# Substitutions in a minibinder against chalcone isomerase

The target is chalcone isomerase from Polaromonas eurypsychrophila.

Target sequence: MAAKPLEISGVQVDDPVSLHGATLQLIGAGIRFKTVFKVYVAALYADQKAVTPEGIYAVPGPKRLAITLLRDIDSDEIAKTFAKAINGPAFKGEAARLIPELSKIERTFEGTRKLLAGETMTIDWVPGTGTVITVKGQAQGAPFNDVEVFNVLLGIWIGPSAADWKLRDALLGKMP

Starting binder sequence: EEEEEEEEEEFIQLQRQMKEFLKFFMRLKKKNPGLSPDSANNLLYLLFFAVLLNSFIFDDDDQ

This is the structural model for those sequences.
């Protein structure tokens, strides 16, 4: 029997998906809320399911976290928040060593155009190639061939410090 | 009314996460000495973009 397409808040959530010739299963998907606002739909893909972050990190083969925006995101607000964070007292010692790098990053945020509802982002782990981040289907720089980078990125959503525990559980395939 | 303290705590937590990314980034550069400055800076930008996207996506406006 063919399964019905999964749709969350108007976003098609495919299962399975193809990544560089490999077939990945949908592990789970959910909505990122900020207060009452729906911000994006996220979907996690891997070769096999696991119910813990460590279990997902241990799954061999390629992985994908796919994000589809549900609202416009003002890049100027991101840039202002970044600037405020790096100029605070918590960054005094470490930030001083990296002021040129942080200043360049701040200018990059200021130059980033608005992100629109419906636009997609992916964070992929591709064995042999590395971590690939894509926005609107365009790779953001060169791949980084260190799985620890991918796992640190993925931990923003499914790790112990994840901002939205309900989304974390949904991504891990627990009760959506 | 303790809204200012709650916003300050969220912001302090964001700063702590960003500092942990800086520590991770410095370890990663030692592990990968051939990493070009432009590639390293782009990676750090993407790490910050990801955490900021998930933490403070819009203004404090509750309307």
């Amino acid at each position: 029997m063919a399964a019905k397409p999964l749709e969350i808040s108007g976003v098609q959530v495919d299962d399975p998906v193809s990544l560089h010739g490999a077939t990945l299963q949908l592990i789970g998907a959910g909505i990122r809320f900020k207060t009452v606002f729906k911000v994006y739909v996220a979907a996690l893909y891997a070769d096999q399911k696991a119910v813990t972050p460590e279990g997902i990190y241990a799954v061999p083969g390629p992985k994908r976290l796919a994000i589809t925006l549900l609202r416009d995101i003002d890049s100027d607000e991101i840039a202002k928040t970044f600037a405020k964070a790096i100029n605070g007292p918590a960054f005094k010692g470490e930030a001083a060593r990296l002021i040129p790098e942080l200043s360049k990053i701040e200018r990059t945020f200021e130059g980033t155009r608005k992100l629109l509802a419906g636009e997609t982002m992916t964070i992929d782990w591709v064995p042999g190639t590395g971590t690939v981040i894509t926005v609107k289907g365009q790779a953001q720089g060169a791949p980084f061939n260190d799985v620890e980078v991918f796992n640190v990125l993925l931990g923003i959503w499914i790790g112990p410090s994840a901002a939205d525990w309900k989304l974390r559980d949904a991504l891990l395939g627990k009760m959506p | 009314e303790e809204e200012e303290e709650e916003e300050e705590e969220e912001f302090i937590q964001l700063q702590r996460q960003m500092k942990e990314f800086l520590k991770f980034f410095m370890r990663l550069k030692k592990k990968n000495p051939g990493l070009s400055p432009d590639s390293a800076n782009n990676l750090l930008y993407l790490l910050f973009f990801a955490v900021l996207l998930n933490s403070f996506i819009f203004d404090d406006d509750d309307q």

Every structure and binding outcome described here is a computational prediction rather than a measurement.

Trial 1. Variant S55M is predicted to behave as an improved binder relative to the starting design. Ser55, at the end of the binder's second helix, has no stable contact, whereas Met55 hydrogen-bonds through its backbone to target Arg32 and Lys34. Binder Glu10 also gains a salt bridge to target Lys34, while binder Lys19 loses contact with target Ala90 and Phe91. Since its new bonds use the backbone, methionine may help by settling the helix end. S55M is carried forward, and this design becomes the incumbent, the best so far.

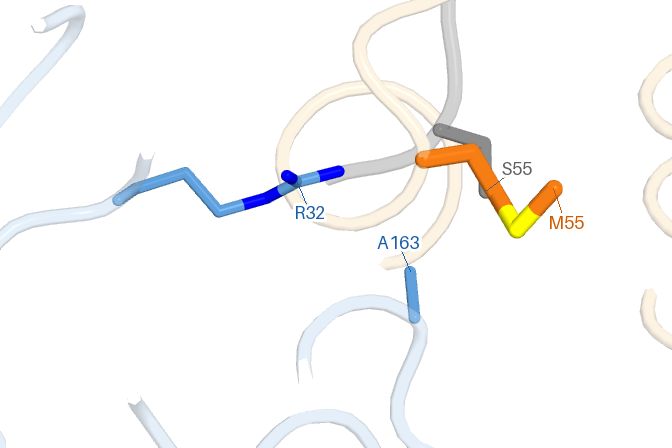
S55M with target Arg32 and Ala163, showing the old side chain in gray, the new one in orange and target residues in blue. The close-ups each come from a single predicted structure, whose polar contacts are dashed; the discussion ignores those that don't recur across predictions.

Trial 2. As a result of N54A, predicted affinity toward the target is gained. In the second helix, binder Asn54 lies against target Ile156 and Trp157 and hydrogen-bonds to the backbone of target Ala163. Alanine keeps the Trp157 contact and a backbone hydrogen bond to target Arg32, and adds one to target Tyr40. Binder Val51 takes up the contact with target Ile156. A smaller side chain plausibly lets the backbone seat better. N54A joins the incumbent.

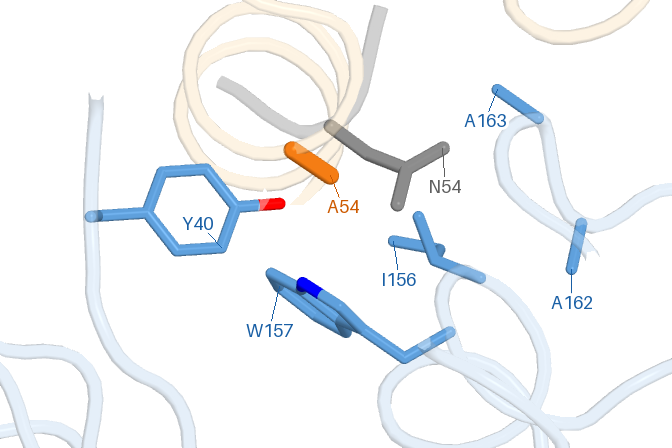
N54A with target Tyr40, Ile156, Trp157, Ala162 and Ala163.

Trial 3. With L52H, the binder is predicted to hold the target about as firmly as the incumbent does. Leu52, in the binder's second helix, touches target Thr81, Phe82 and Phe109, and the more polar histidine loses Phe109. Gains elsewhere, including a salt bridge from binder Arg27 to target Glu148, may offset that loss. Leu52 stays.

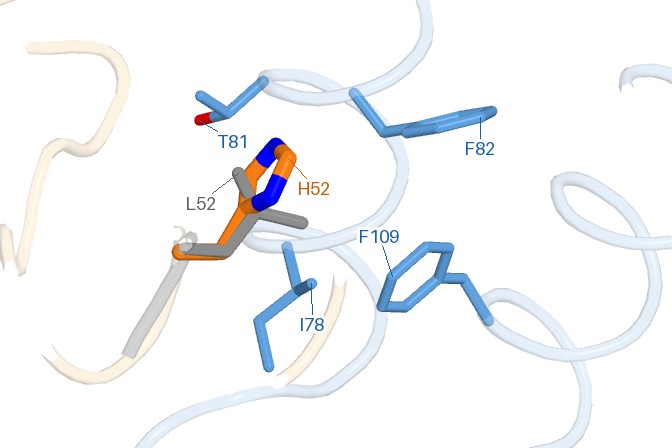
L52H with target Ile78, Thr81, Phe82 and Phe109.

Trial 4. Against the target, the A50S variant is computed to perform on par with the incumbent. Ala50, in the binder's second helix, only grazes target Leu153, Ile156 and Trp157. Serine brushes these as well as target Met121 and Ile123. It seems small enough to fit, but its hydroxyl gains no hydrogen bond to this nonpolar patch. Ala50 is retained.

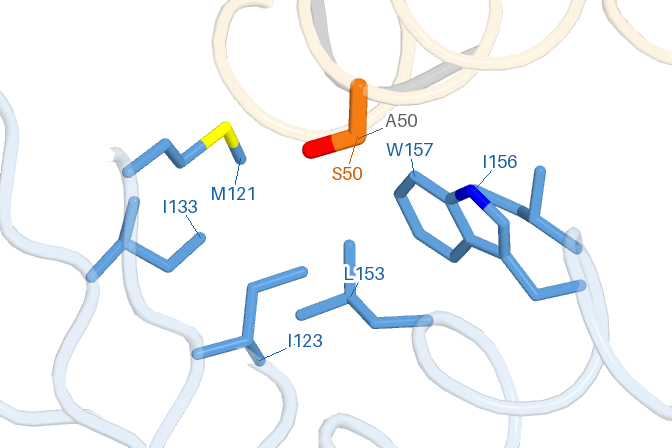
A50S with target Met121, Ile123, Ile133, Leu153, Ile156 and Trp157.

Trial 5. Given L28Y and L53I together, binding is expected to improve. In the first helix, binder Leu28 touches target Val149; tyrosine instead rests against target Phe144 and Asp146 and hydrogen-bonds to the latter. A ring bearing a hydroxyl suits this pairing of aromatic and acidic neighbors. In the second helix, binder Ile53 meets target Met121 just as leucine does. Binder Asn42 also gains a hydrogen bond to the backbone of target Ala142. The tyrosine makes the more visible change, but neither substitution is tested alone, so the credit cannot be divided. Both enter the incumbent.

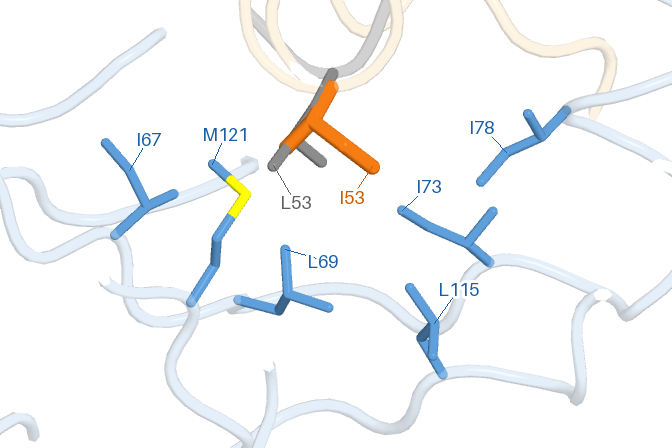
L53I with target Ile67, Leu69, Ile73, Ile78, Leu115 and Met121.

Trial 6. The variant carrying F11M and A54N is predicted to behave as a compromised binder. In the first helix, binder Met11 preserves the contacts of Phe11 with target Lys84 and Ala85. Restoring binder Asn54 adds contact with target Ile156 but removes the backbone hydrogen bond to target Tyr40. The salt bridge from binder Glu10 to target Arg32 also disappears. Because A54N undoes the gain of trial 2, it is the likelier cause, although F11M may contribute. Neither is kept.

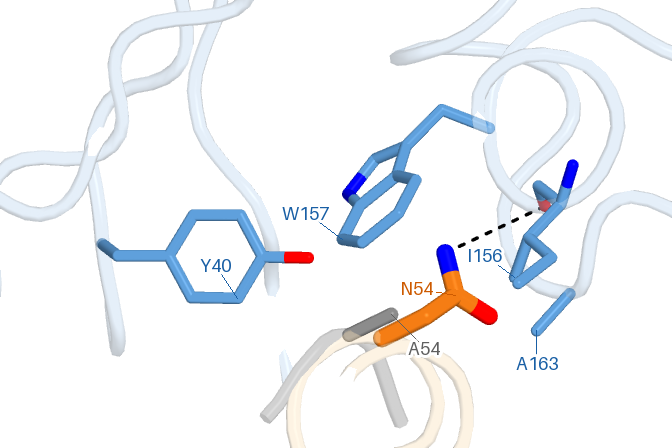
A54N with target Tyr40, Ile156, Trp157 and Ala163.

Trial 7. As a result of Y45F, modelled affinity is neither clearly gained nor lost. Either ring at this position in the binder's second helix lies against target Thr108, Phe109, Gln140 and Gly141. Removing the hydroxyl costs a hydrogen bond to Gln140 without an evident penalty, which suggests that the ring does most of the work. The incumbent keeps Tyr45.

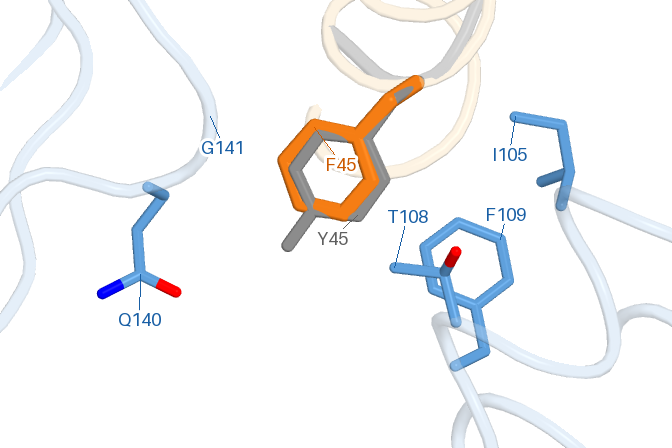
Y45F with target Ile105, Thr108, Phe109, Gln140 and Gly141.

Trial 8. With Q13H, the binder is expected to hold the target about as firmly as before. Like Gln13 in the binder's first helix, histidine hydrogen-bonds to the backbone of target Ser161 and touches target Ala163, so one polar side chain appears to stand in for the other. Meanwhile, target Lys34 trades its salt bridge with binder Glu10 for a hydrogen bond to the backbone of binder Phe58. Gln13 remains.

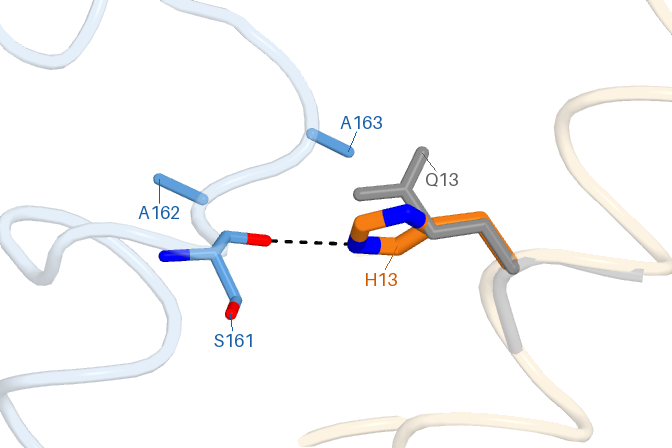
Q13H with target Ser161, Ala162 and Ala163.

Trial 9. Against the target, the variant with E10D and D60W is predicted to perform on par with the incumbent. Binder Glu10, in the first helix, forms salt bridges with target Arg32 and Lys34, while the shorter aspartate reaches only Lys34. In the binder's tail, Asp60 has no lasting contact, but tryptophan leans on target Lys34 and Val39. The loss and gain may cancel, or both may matter little. Neither substitution is adopted.

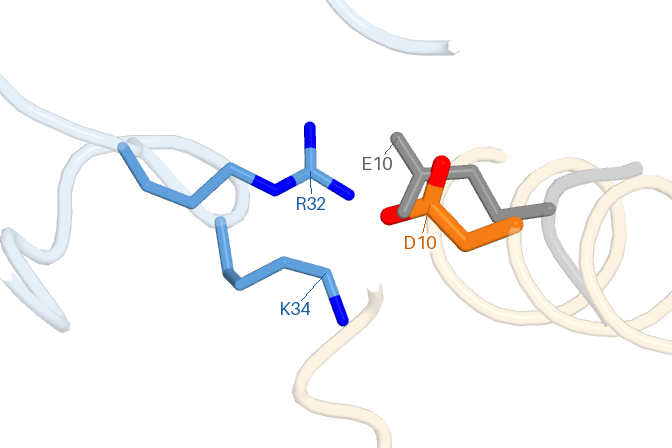
E10D with target Arg32 and Lys34.

Trial 10. Given I12L, computed binding is essentially unaltered. Neither isoleucine nor leucine at this position in the binder's first helix makes a persistent contact with the target. Exchanging similar hydrophobic side chains here presumably leaves the binding surface as it is. Ile12 stays.

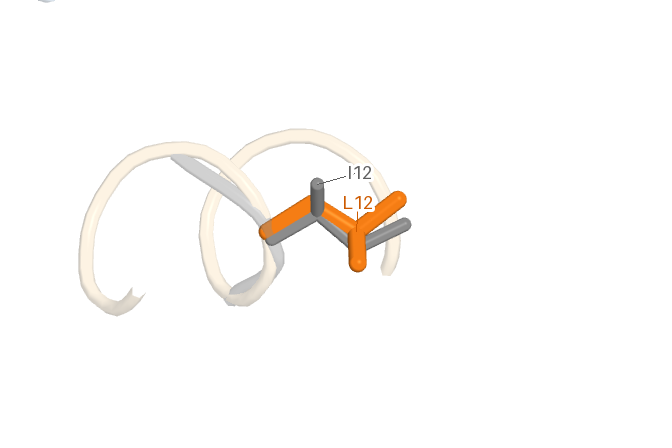
I12L, with no target residue near enough to be drawn.

Trial 11. The variant combining Q13M and D60S is predicted to behave as a binder equivalent to the incumbent. Binder Met13 still touches target Ala163 but gives up the hydrogen bond to the backbone of target Ser161. In the binder's tail, serine at position 60 is as unengaged as aspartate. The salt bridge from binder Lys31 to target Glu148 is also lost, suggesting that neither polar link is essential. The incumbent is unchanged.

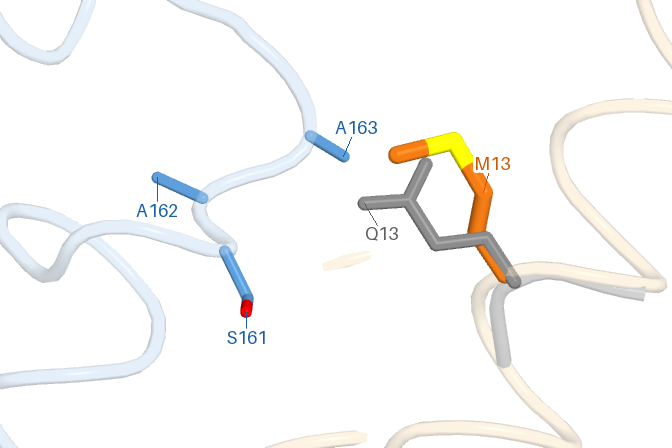
Q13M with target Ser161, Ala162 and Ala163.

Trial 12. As a result of L43Q and V51G, a great deal of predicted affinity is lost. Both sit in the binder's second helix, where Leu43 contacts target Phe144 and Val149, and Val51 contacts target Ile156. Glutamine meets target Gly141 instead, and glycine only skims target Trp157. The binder shifts on the target, and its Phe25 loses contact with target Leu98. A polar amide is a poor match for a nonpolar patch, while glycine removes a side chain and tends to destabilize helices. Either or both could explain the drop, and both are discarded.

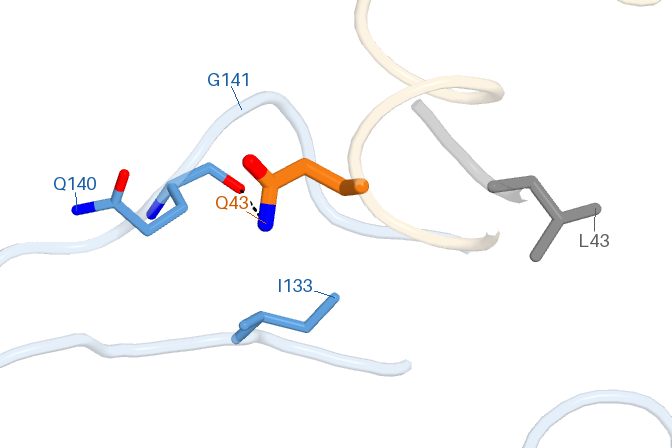
L43Q with target Ile133, Gln140 and Gly141, the old binder being overlaid on the new pose.

Trial 13. With L14R, the binder is predicted to hold the target less firmly. Leu14, in the binder's first helix, lightly touches target Thr81 and Ala85, and arginine finds no stable partner. Its neighbors rearrange: binder Phe11 leaves target Lys84 and Ala85 for Pro89, and binder Gln15 no longer rests against target Ala85. A long, charged side chain may disturb how this stretch of helix lies, even though the leucine itself makes little contact. Leu14 is retained.

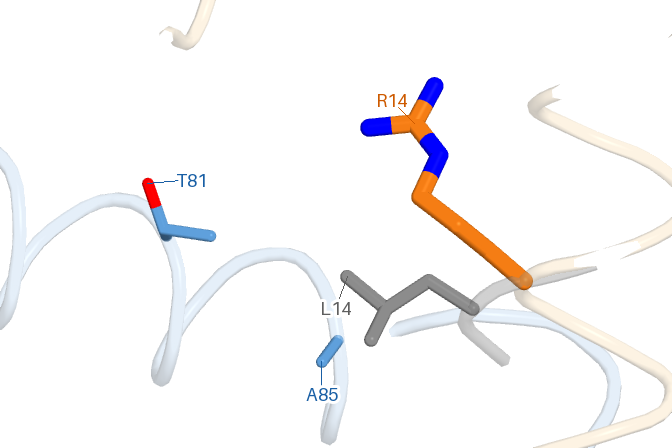
L14R with target Thr81 and Ala85.

Trial 14. Against the target, the variant with F11M and V51A is modelled as performing on par with the incumbent. Binder Met11 again keeps the contacts with target Lys84 and Ala85. Binder Ala51 reaches target Ile156 less well than valine does, but binder Ala54 picks up that contact and may compensate. This result strengthens the case against A54N in trial 6. It also suggests that position 51 can shrink somewhat, without settling whether glycine or glutamine causes the loss in trial 12. Neither substitution is carried forward.

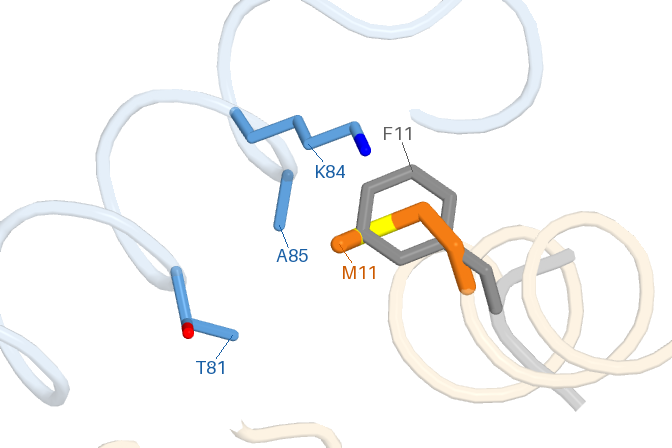
F11M with target Thr81, Lys84 and Ala85.

Trial 15. Given E3A, binding is expected to stay about the same. Glu3, near the start of the binder's first helix, has no consistent partner, whereas alanine touches Thr35 in a target loop. So small a contact at the edge of the interface probably adds too little to matter. Glu3 remains.

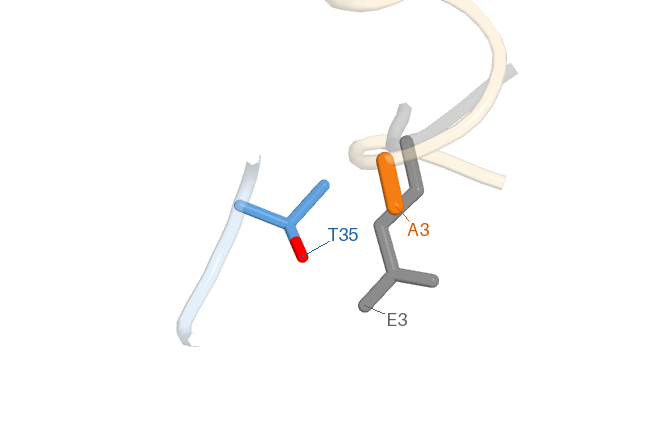
E3A with target Thr35.

Trial 16. Variant N41H is computed to behave as a binder equivalent to the incumbent. Asn41, in the binder's second helix, makes only glancing contact with target Glu101, Lys104 and Ile105. The larger histidine sits against Lys104 and Ile105 and hydrogen-bonds to target Thr108. The contacts do not explain why this closer fit brings no advantage. Asn41 stays.

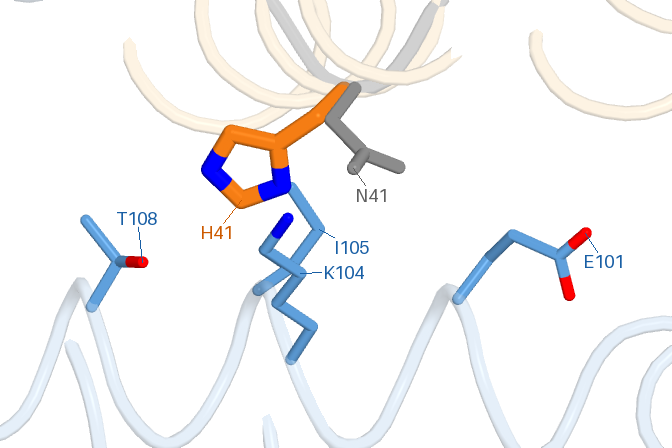
N41H with target Glu101, Lys104, Ile105 and Thr108.

Trial 17. As a result of L44I, predicted affinity is neither appreciably gained nor lost. Both isomers at this position in the binder's second helix contact target Ile105, which appears to accept either branching pattern in a nonpolar partner. A new contact between binder Lys19 and target Glu94 brings no evident benefit. The incumbent keeps Leu44.

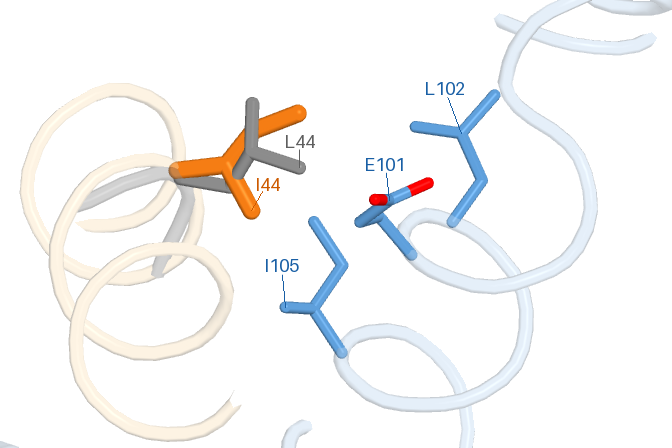
L44I with target Glu101, Leu102 and Ile105.

Trial 18. With F11L, the binder is predicted to hold the target about as firmly as the incumbent does. Binder Leu11 covers target Lys84 and Ala85, as phenylalanine and methionine do, so an aromatic ring seems unnecessary here. Binder Leu14 gains contact with target Ala85, while binder Glu10 loses its salt bridge to target Arg32. Phe11 is retained.

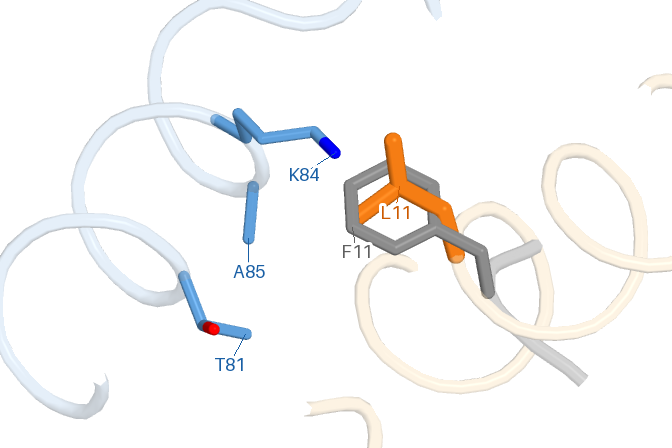
F11L with target Thr81, Lys84 and Ala85.

The best design overall is the incumbent established in trial 5, carrying L28Y, L53I, N54A and S55M. It is predicted to bind far better than the starting design, and its interface is modelled with confidence.

Final binder sequence: EEEEEEEEEEFIQLQRQMKEFLKFFMRYKKKNPGLSPDSANNLLYLLFFAVLIAMFIFDDDDQ

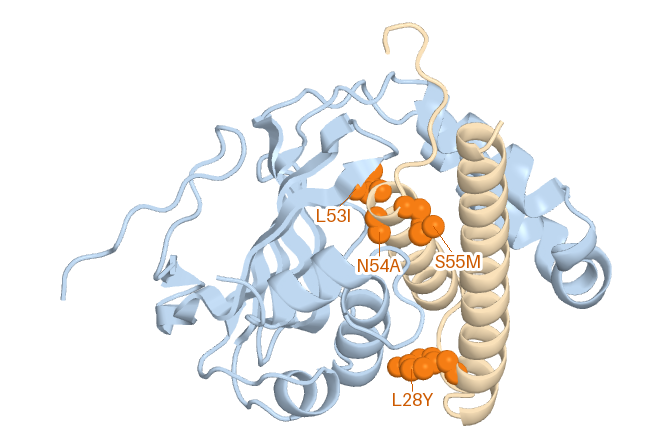
The whole final complex, with the target in pale blue, the binder in pale orange and the side chains changed by L28Y, L53I, N54A and S55M as orange spheres.

For this target, the predictions favor a broad hydrophobic face spread over both binder helices. In the second helix, Leu43, Leu47 and Val51 meet target Phe144, Val149, Leu153 and Ile156, while binder Phe48, Phe49 and Leu52 cover the region around target Phe82 and Phe109. The first helix adds Met18, Phe21, Leu22 and Phe24. Most of these positions are never varied, so their importance is inferred from contacts alone.

The clearest predicted preferences lie at the end of the binder's second helix: a small alanine at 54 and methionine at 55, with the backbone bonding to target Arg32 and Tyr40. Binder Tyr28, beside target Phe144 and Asp146, and binder Ile53, against target Met121, are favored as a pair. Other binder positions are more permissive, accepting phenylalanine, leucine or methionine at 11, leucine or isoleucine at 44, tyrosine or phenylalanine at 45, and even histidine at 52. Extra contacts from positions 3, 41 and 60 bring no clear gain in the variants tried.

The predictions disfavor asparagine at binder position 54, arginine at 14 and, most strongly, glutamine at 43 combined with glycine at 51. They favor keeping all of these positions nonpolar, with at least an alanine-sized side chain at 51.